# Minibinder substitutions against an Asp23/Gls24 family protein

The target is an Asp23/Gls24 family envelope stress response protein from Oscillospiraceae.

Target sequence: MIKIKNHLGTIGISTGYLRQLISNTAENCFGVAGLNVYGAKQGVNAMLKRQNTTKGVIISQDGDELVVDLHITVTYGVNVGAIVDSIIHKVNYVLTNEAGITVKSVNVYVDEMTD

Starting binder sequence: GLSELQKAIIRVVKRMGKSQGLSENLIQEMIDGVKKGARVRKEGNKIVIPIPLADQKPPENEEDYPFMVEVNIPAKAIKKDAEAILELAGLKNN

In silico complex, binder last:
Amino acid sequence: MIKIKNHLGTIGISTGYLRQLISNTAENCFGVAGLNVYGAKQGVNAMLKRQNTTKGVIISQDGDELVVDLHITVTYGVNVGAIVDSIIHKVNYVLTNEAGITVKSVNVYVDEMTD
Amino acid sequence: GLSELQKAIIRVVKRMGKSQGLSENLIQEMIDGVKKGARVRKEGNKIVIPIPLADQKPPENEEDYPFMVEVNIPAKAIKKDAEAILELAGLKNN
């Protein structure tokens, strides 16, 4: 759980909630074929789970700031640098403006290319 | 209809969320979860409020809740609402 503290108390937000928010953002970026699908087999039984959010998104906290590690698959023939920059921008925007969470870094790893 | 307990929790969630820099969208998601069925307990000098997602059945286990609001009881800015939550939840003097 990601915790945000001040003198009033603490608000905890589950990593599952944040992973879903981030994965939805990244999957809708141009040229992204998907996040790391090594857990996709487990997704066939997804009716047992609220979401398939464990793959490709790693969230950690550095003080009051998030560190996000993304493992993605991109479409072959696209400009990978531009896709990575777009994902970093959009994920930062969503976390900062739609959740109000301070982000230290968004690190994108292109694990695969697919047709 | 919201209960008086739910109204007190919502006031605290709004104030704490704003003071911690959370977005209005995230604060509203927590408010909607309170309307669905937040839990309330006292733990030492804190009020602990697990809050579910509004569009899902609340989890059986507290650790599976998407949001956890922990209110410091002597915090002046929310003192009235924190004391109201304790009274309305039957937790005064625990």

All structures and binding changes described here are computational predictions, not experimental observations.

## Helices 1 and 2 and the strand edge

The first mutant combines S19N, Q20D and E29W, and the predicted effect on binding is strongly negative. In the parent, the starting binder, Ser19 and Gln20 hydrogen-bond to target Asn6, Gln20 also bonds to the backbone of target Ile4 and Gly9, and Glu29 bonds to target Tyr17. The mutant cannot be placed reliably on the target, so its contacts offer no explanation.

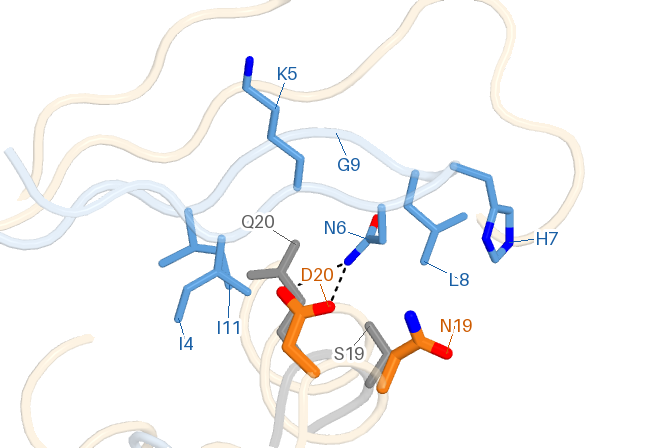
Q20D and S19N near target Ile4, Asn6 and Gly9, with old side chains gray, new ones orange and target residues blue. Each close-up shows one of several predicted models, with close polar atoms joined by dashes; the discussion ignores those that don't recur across predictions.

The mutant with M16W, Q20N and E70W is classed as affinity-reducing in the model. Trp16 spreads over more of the target's N-terminal strands than methionine does, and Trp70 adds packing on target Lys3 and Thr10. The shorter Asn20 keeps its bond to target Asn6 but loses the backbone bonds and target Ile11. Added bulk may not make up for lost reach at position 20.

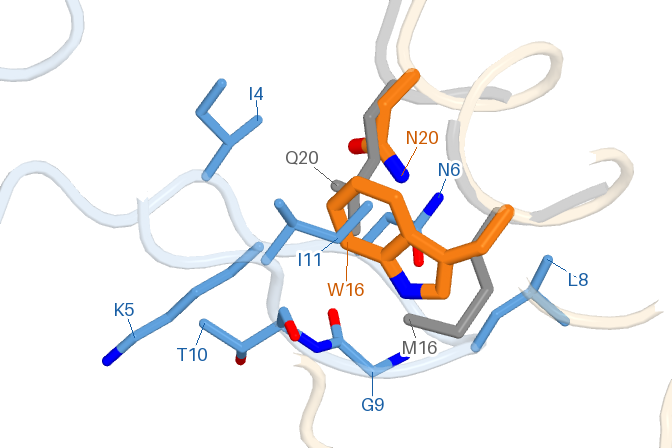
M16W and Q20N beside target Ile4, Asn6, Gly9 and Ile11.

In this model, G21I with F67I appears to leave the binder worse at binding. Loop position 21 only grazes the target either way. On strand 3, Ile67 gives up the phenyl ring's packing against target Ile13 and Tyr17, and binder Glu29 also loses Tyr17. The ring may help organize this patch.

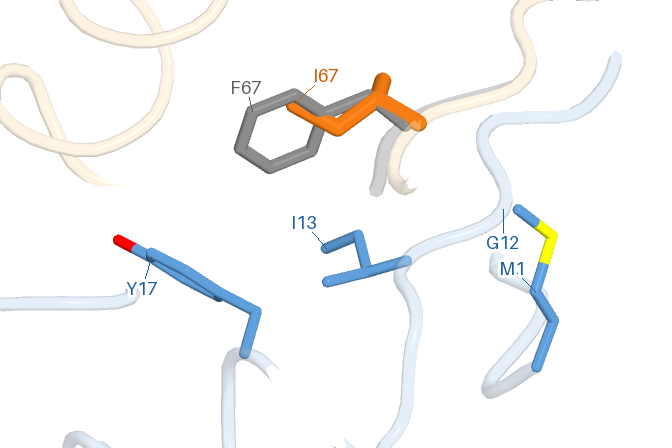
F67I with target Met1, Gly12, Ile13 and Tyr17.

## Strand 3 and its neighbors

The computed outcome for E70K with A77S, relative to the parent, is a wash. Position 70 pairs with target Thr10 through its backbone, which probably explains why a charge reversal is tolerated. Loop residue 77 stays at the fringe of target Leu8.

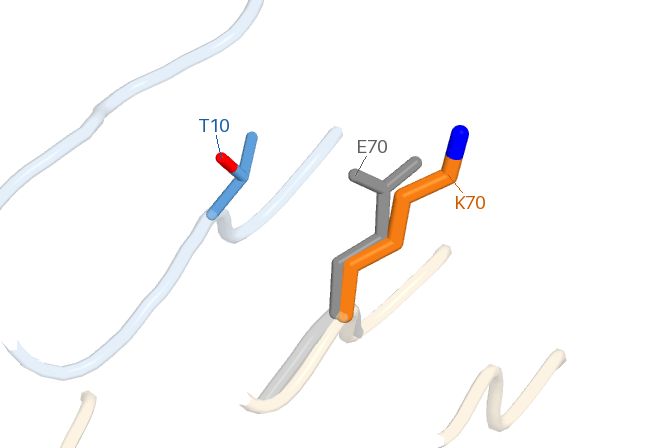
E70K beside target Thr10.

Introduced together, M68K and N72D have no predicted effect on binding. Lys68, like methionine, lies against target Met1 and pairs with the Gly12 backbone. Asp72 lacks the amide donor and loses the bond to the target His7 backbone, but keeps its main-chain bond to Leu8. The strand pairing seems to matter more than that side-chain bond.

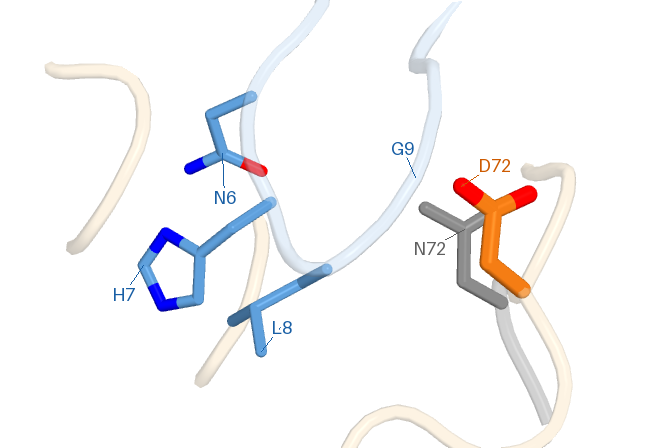
N72D with target His7, Leu8 and Gly9.

The expected consequence of N25A, E29V and F67M is weakened binding. Position 25 remains marginal. Val29 can neither hydrogen-bond to target Tyr17 nor hold contact with it, and Met67 leaves both Ile13 and Tyr17. Binder Leu26 also comes off the tyrosine, whose loss of partners is a plausible cause.

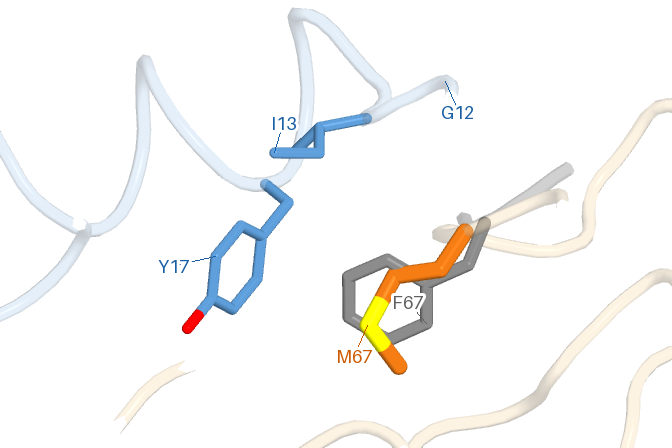
F67M with target Gly12, Ile13 and Tyr17.

## Helix 1 and the loops

The predicted effect of S19K with Q56E is neutral. Lys19 trades serine's hydrogen bond to target Asn6 for packing on Leu8, while position 56 stays off the interface. Binder Gln20 loses its bonds to target Asn6 and Gly9, and binder Ser23 its bond to Glu98, so these polar links look dispensable or replaceable.

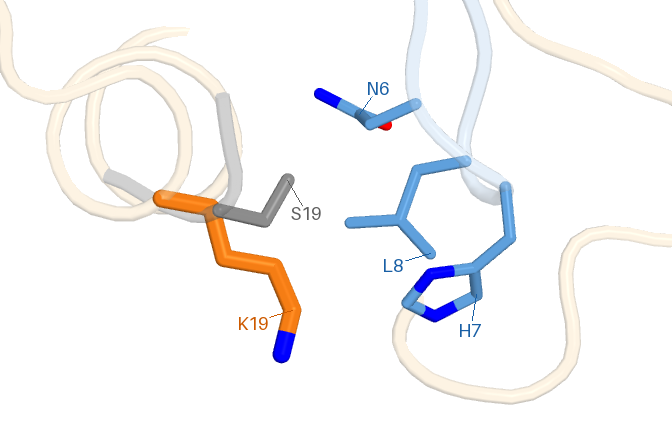
S19K near target Asn6, His7 and Leu8.

The model classifies L22M with L53I and A75T as affinity-neutral. Met22 extends beyond target Ile11 to Ile13 and Ala99, Ile53 preserves leucine's contact with target Tyr17, and Thr75 loosens from Leu8. Binder Gln20 shifts from target Asn6 toward Ala99 and Gly100, Ser19 also releases Asn6, and Glu70 gains a salt bridge to target Lys3. These gains and losses may cancel.

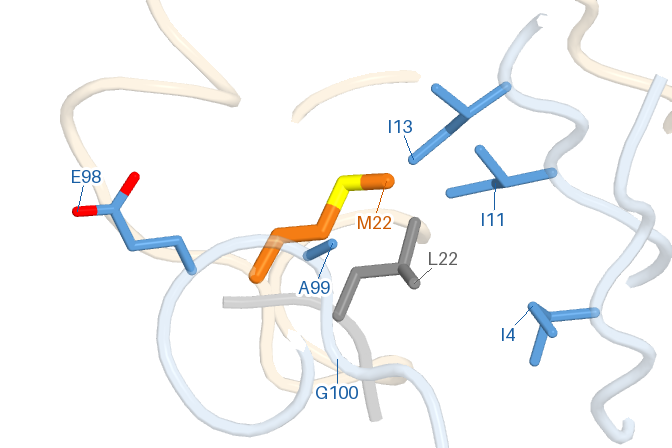
L22M among target Ile11, Ile13 and Ala99.

P66K with F67W appears to leave the binder no better or worse in the model. Trp67 packs on target Ile11 and Ile13 but leaves Tyr17, as does binder Leu26. Lys66 keeps proline's backbone pairing with target Ser14, lies against Ile13 and Tyr17, and bonds to the Glu98 backbone. Its long aliphatic stem may stand in for the phenyl ring.

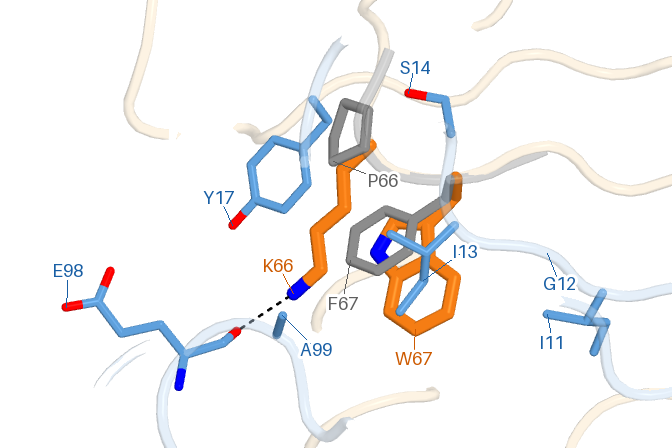
P66K and F67W near target Ile13, Ser14, Tyr17 and Glu98, with the old binder laid onto the new pose.

For R15E, S23T and A75G, the predicted outcome is again even with the parent. Thr23 retains serine's hydroxyl and its bonds to the target backbone at Glu98 and Ala99, and adds packing on Asn97. Position 15 stays peripheral. Gly75 and binder Ile78 both lose target Leu8, suggesting that this outer packing contributes little.

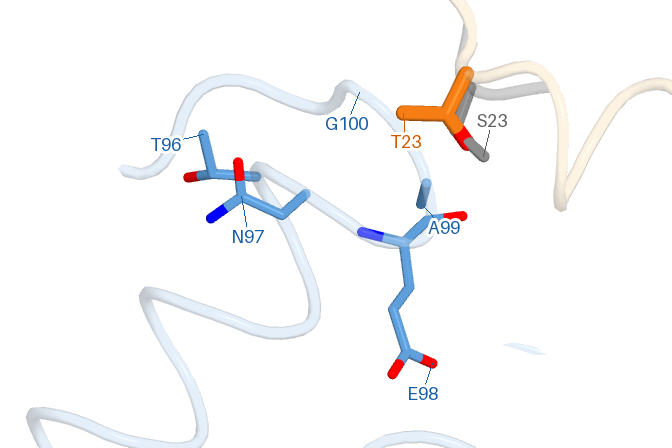
S23T against target Asn97, Glu98 and Ala99.

## Along the paired strands

R15G, Q56M and E70L together have no computed effect on binding. Positions 15 and 56 make little or no target contact before or after. Leu70 keeps the backbone bond to target Thr10, again suggesting that the side chain there is secondary.

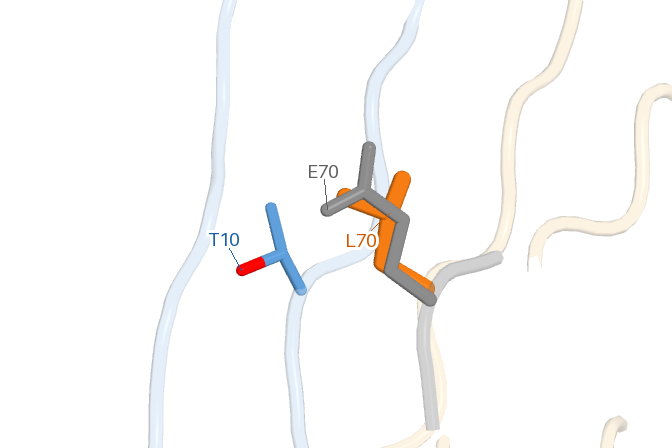
E70L beside target Thr10.

The predicted consequence of E29N, F67I and V69Y is greatly weakened binding. No trustworthy complex emerges, so any reason rests on the parent's contacts. Glu29 and Phe67 both hold target Tyr17, and Val69 lies just within reach of target Thr10 and Ile11, where a tyrosine could crowd the paired strands.

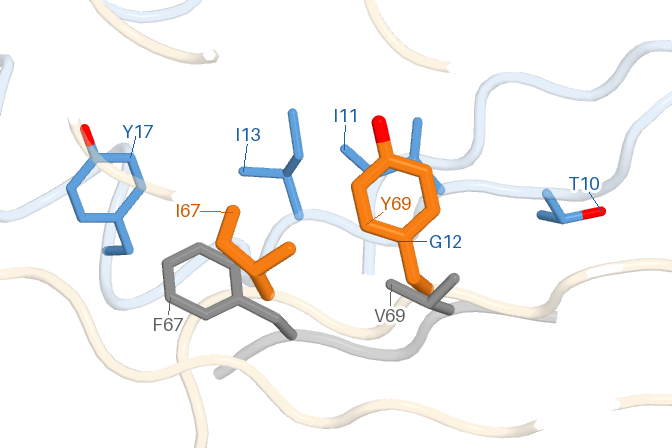
F67I and V69Y with target Thr10, Ile11, Ile13 and Tyr17.

The modelled effect of F67Y with M68I is negative. Ile68 reproduces methionine's contacts with target Met1 and Gly12. Tyr67 keeps target Ile13 but loses Tyr17, as does binder Glu29, and binder Leu26 leaves target Ala99. Even an added hydroxyl may disturb this cluster, so an aromatic ring alone seems insufficient.

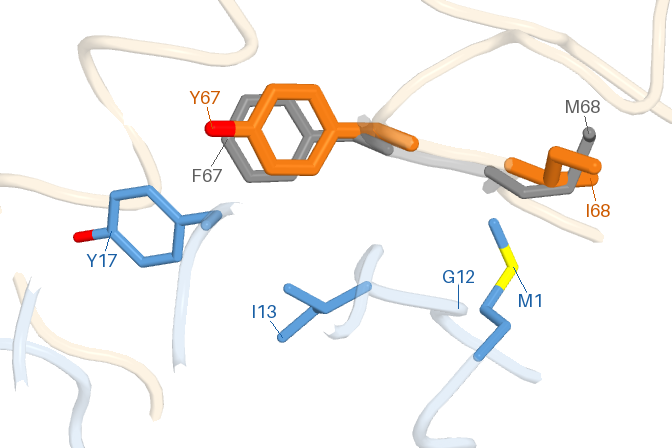
M68I and F67Y near target Met1, Gly12, Ile13 and Tyr17.

The S19M and E70Q mutant is predicted to be affinity-neutral. Met19 replaces a hydrogen bond to target Asn6 with packing along Asn6, His7 and Leu8, and Gln70 preserves the pairing with target Thr10. Binder Gln20 and Ser23 lose the same bonds as with Lys19, perhaps offset by the added packing.

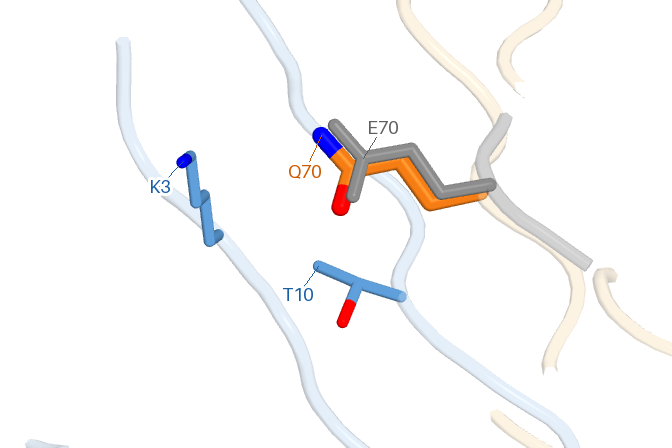
E70Q with target Lys3 and Thr10.

In this model, M68K with V71A appears to leave the binder better at binding, and the mutant becomes the parent. Lys68 keeps methionine's contacts with target Met1 and Gly12, and Ala71, like valine, only brushes target Leu8. Binder Ser19 gains a backbone-mediated bond to target Asn6, while Ile78 loses Leu8. These small shifts do not explain the gain. M68K is neutral alongside N72D, which hints at a role for Ala71, but neither substitution is isolated.

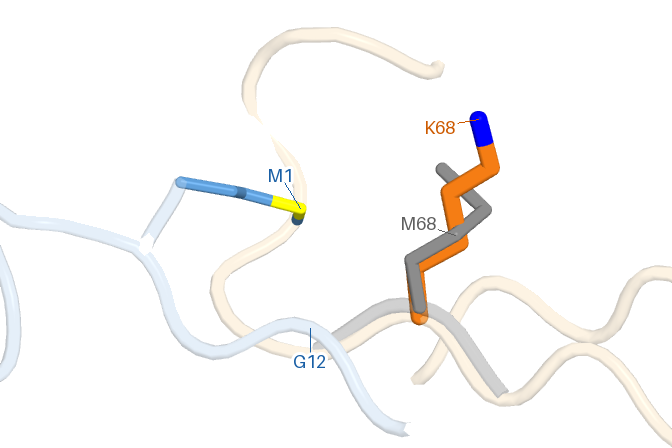
M68K beside target Met1 and Gly12.

The computed outcome for A71V with N72Y, against the new parent, is a large loss. Restoring valine leaves position 71 marginal. Tyr72 keeps the backbone pairing with target Leu8 and packs on His7 through Gly9, but loses asparagine's bond to the His7 backbone, and binder Ser19's new bond disappears. Since Asp72 loses the same His7 bond in a neutral mutant, bulk at this turn is a likelier problem, possibly compounded by the reversion.

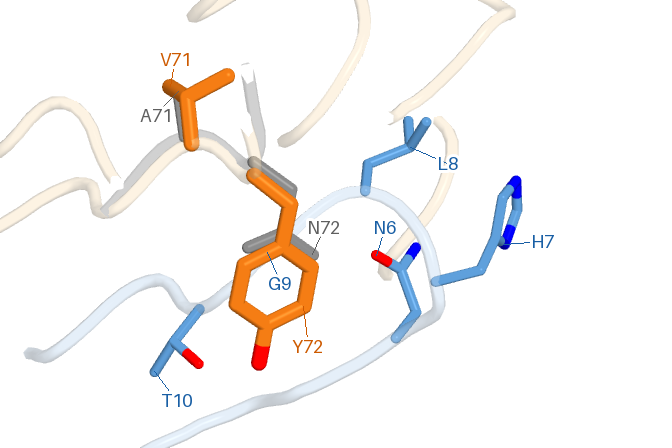
N72Y and A71V at target His7, Leu8 and Gly9.

## Flanking helices and loops

When introduced into this parent, R15P, L53D and F67L are predicted to impair binding. Asp53 abandons leucine's packing on target Tyr17, and Leu67 holds only target Ile13. The tyrosine thus loses hydrophobic cover, a likely cost. Pro15 remains peripheral but may also strain helix 1.

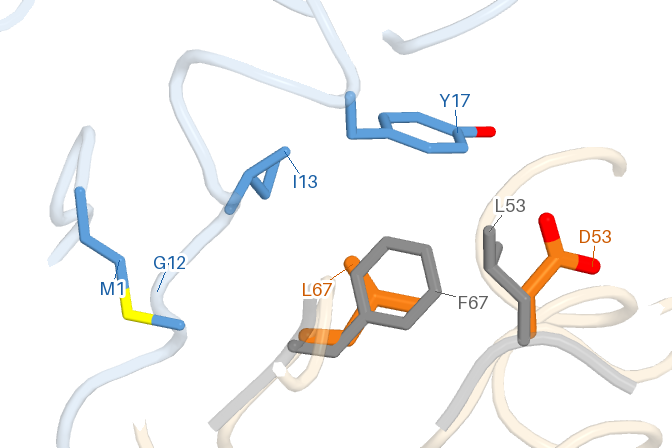
F67L and L53D with target Ile13 and Tyr17.

The expected consequence of Q20M, L22M and A77G is strengthened binding, and this mutant is carried forward as the parent. Met20 gives up glutamine's hydrogen bonds and packs across target Ile4, Lys5, Asn6, Thr10 and Ile11. Met22 adds target Ile4 and Ala99 to its Ile11 contact, while Gly77 has no lasting contact. Binder Val69 now packs on target Ile11, Ile78 regains Leu8, and Ser23 moves its main-chain pairing from target Ala99 to Glu98. Flexible nonpolar chains plausibly suit this isoleucine-rich surface, though L22M also occurs in a neutral mutant and no substitution can take sole credit.

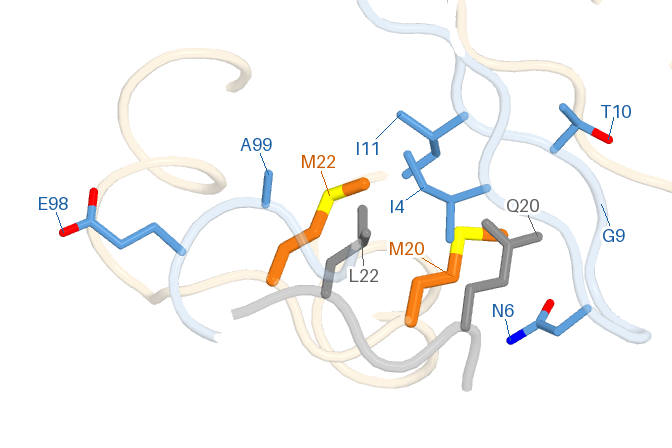
Q20M and L22M against target Ile4, Asn6, Ile11 and Ala99.

The predicted effect of G37A with I47V is neutral. Neither the loop position nor the strand 2 position makes sustained contact with the target, before or after, and the parent is retained.

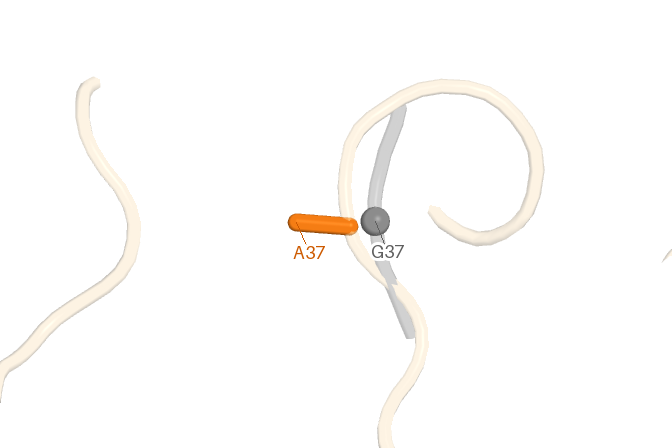
G37A, with no target residue close enough to be drawn.

## The interface as a whole

The best design carries Q20M, L22M, M68K, V71A and A77G. It has a confidently modelled interface and is predicted to bind far better than the starting binder.

Final binder sequence: GLSELQKAIIRVVKRMGKSMGMSENLIQEMIDGVKKGARVRKEGNKIVIPIPLADQKPPENEEDYPFKVEANIPAKGIKKDAEAILELAGLKNN

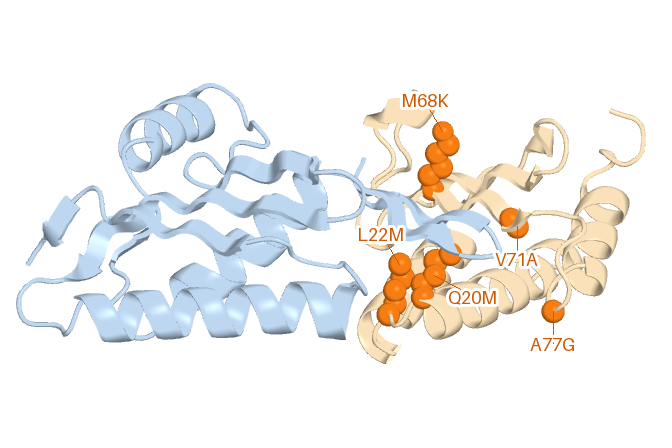
The final complex, with the target pale blue, the binder pale orange and side chains that differ from the start as orange spheres.

The predictions favor a binder strand that pairs its backbone with the target's: binder positions 66, 68, 70 and 72 meet target Ser14, Gly12, Thr10 and Leu8. Position 70 accepts charged, polar or aliphatic side chains, and 68 accommodates methionine or lysine. Position 72 appears best kept small and polar, and alanine at 71 accompanies a gain for unclear reasons.

They also favor long, flexible, nonpolar side chains over target Ile4 and Ile11, supplied by binder Met20 and Met22 with support from Met16 and Met30. Position 19 tolerates serine, lysine or methionine, while a small hydroxyl residue at 23 suits the target backbone around Glu98.

Finally, the predictions favor keeping target Tyr17 enclosed by binder Phe67, Glu29, Leu26 and an aliphatic residue at 53. Every mutant that replaces Phe67 fares worse, except the one in which Lys66 takes over the tyrosine contact. The changes to avoid, all inferred from combined substitutions, are those that uncover Tyr17, put a short polar residue at binder position 20, or place a bulky ring at 69 or 72.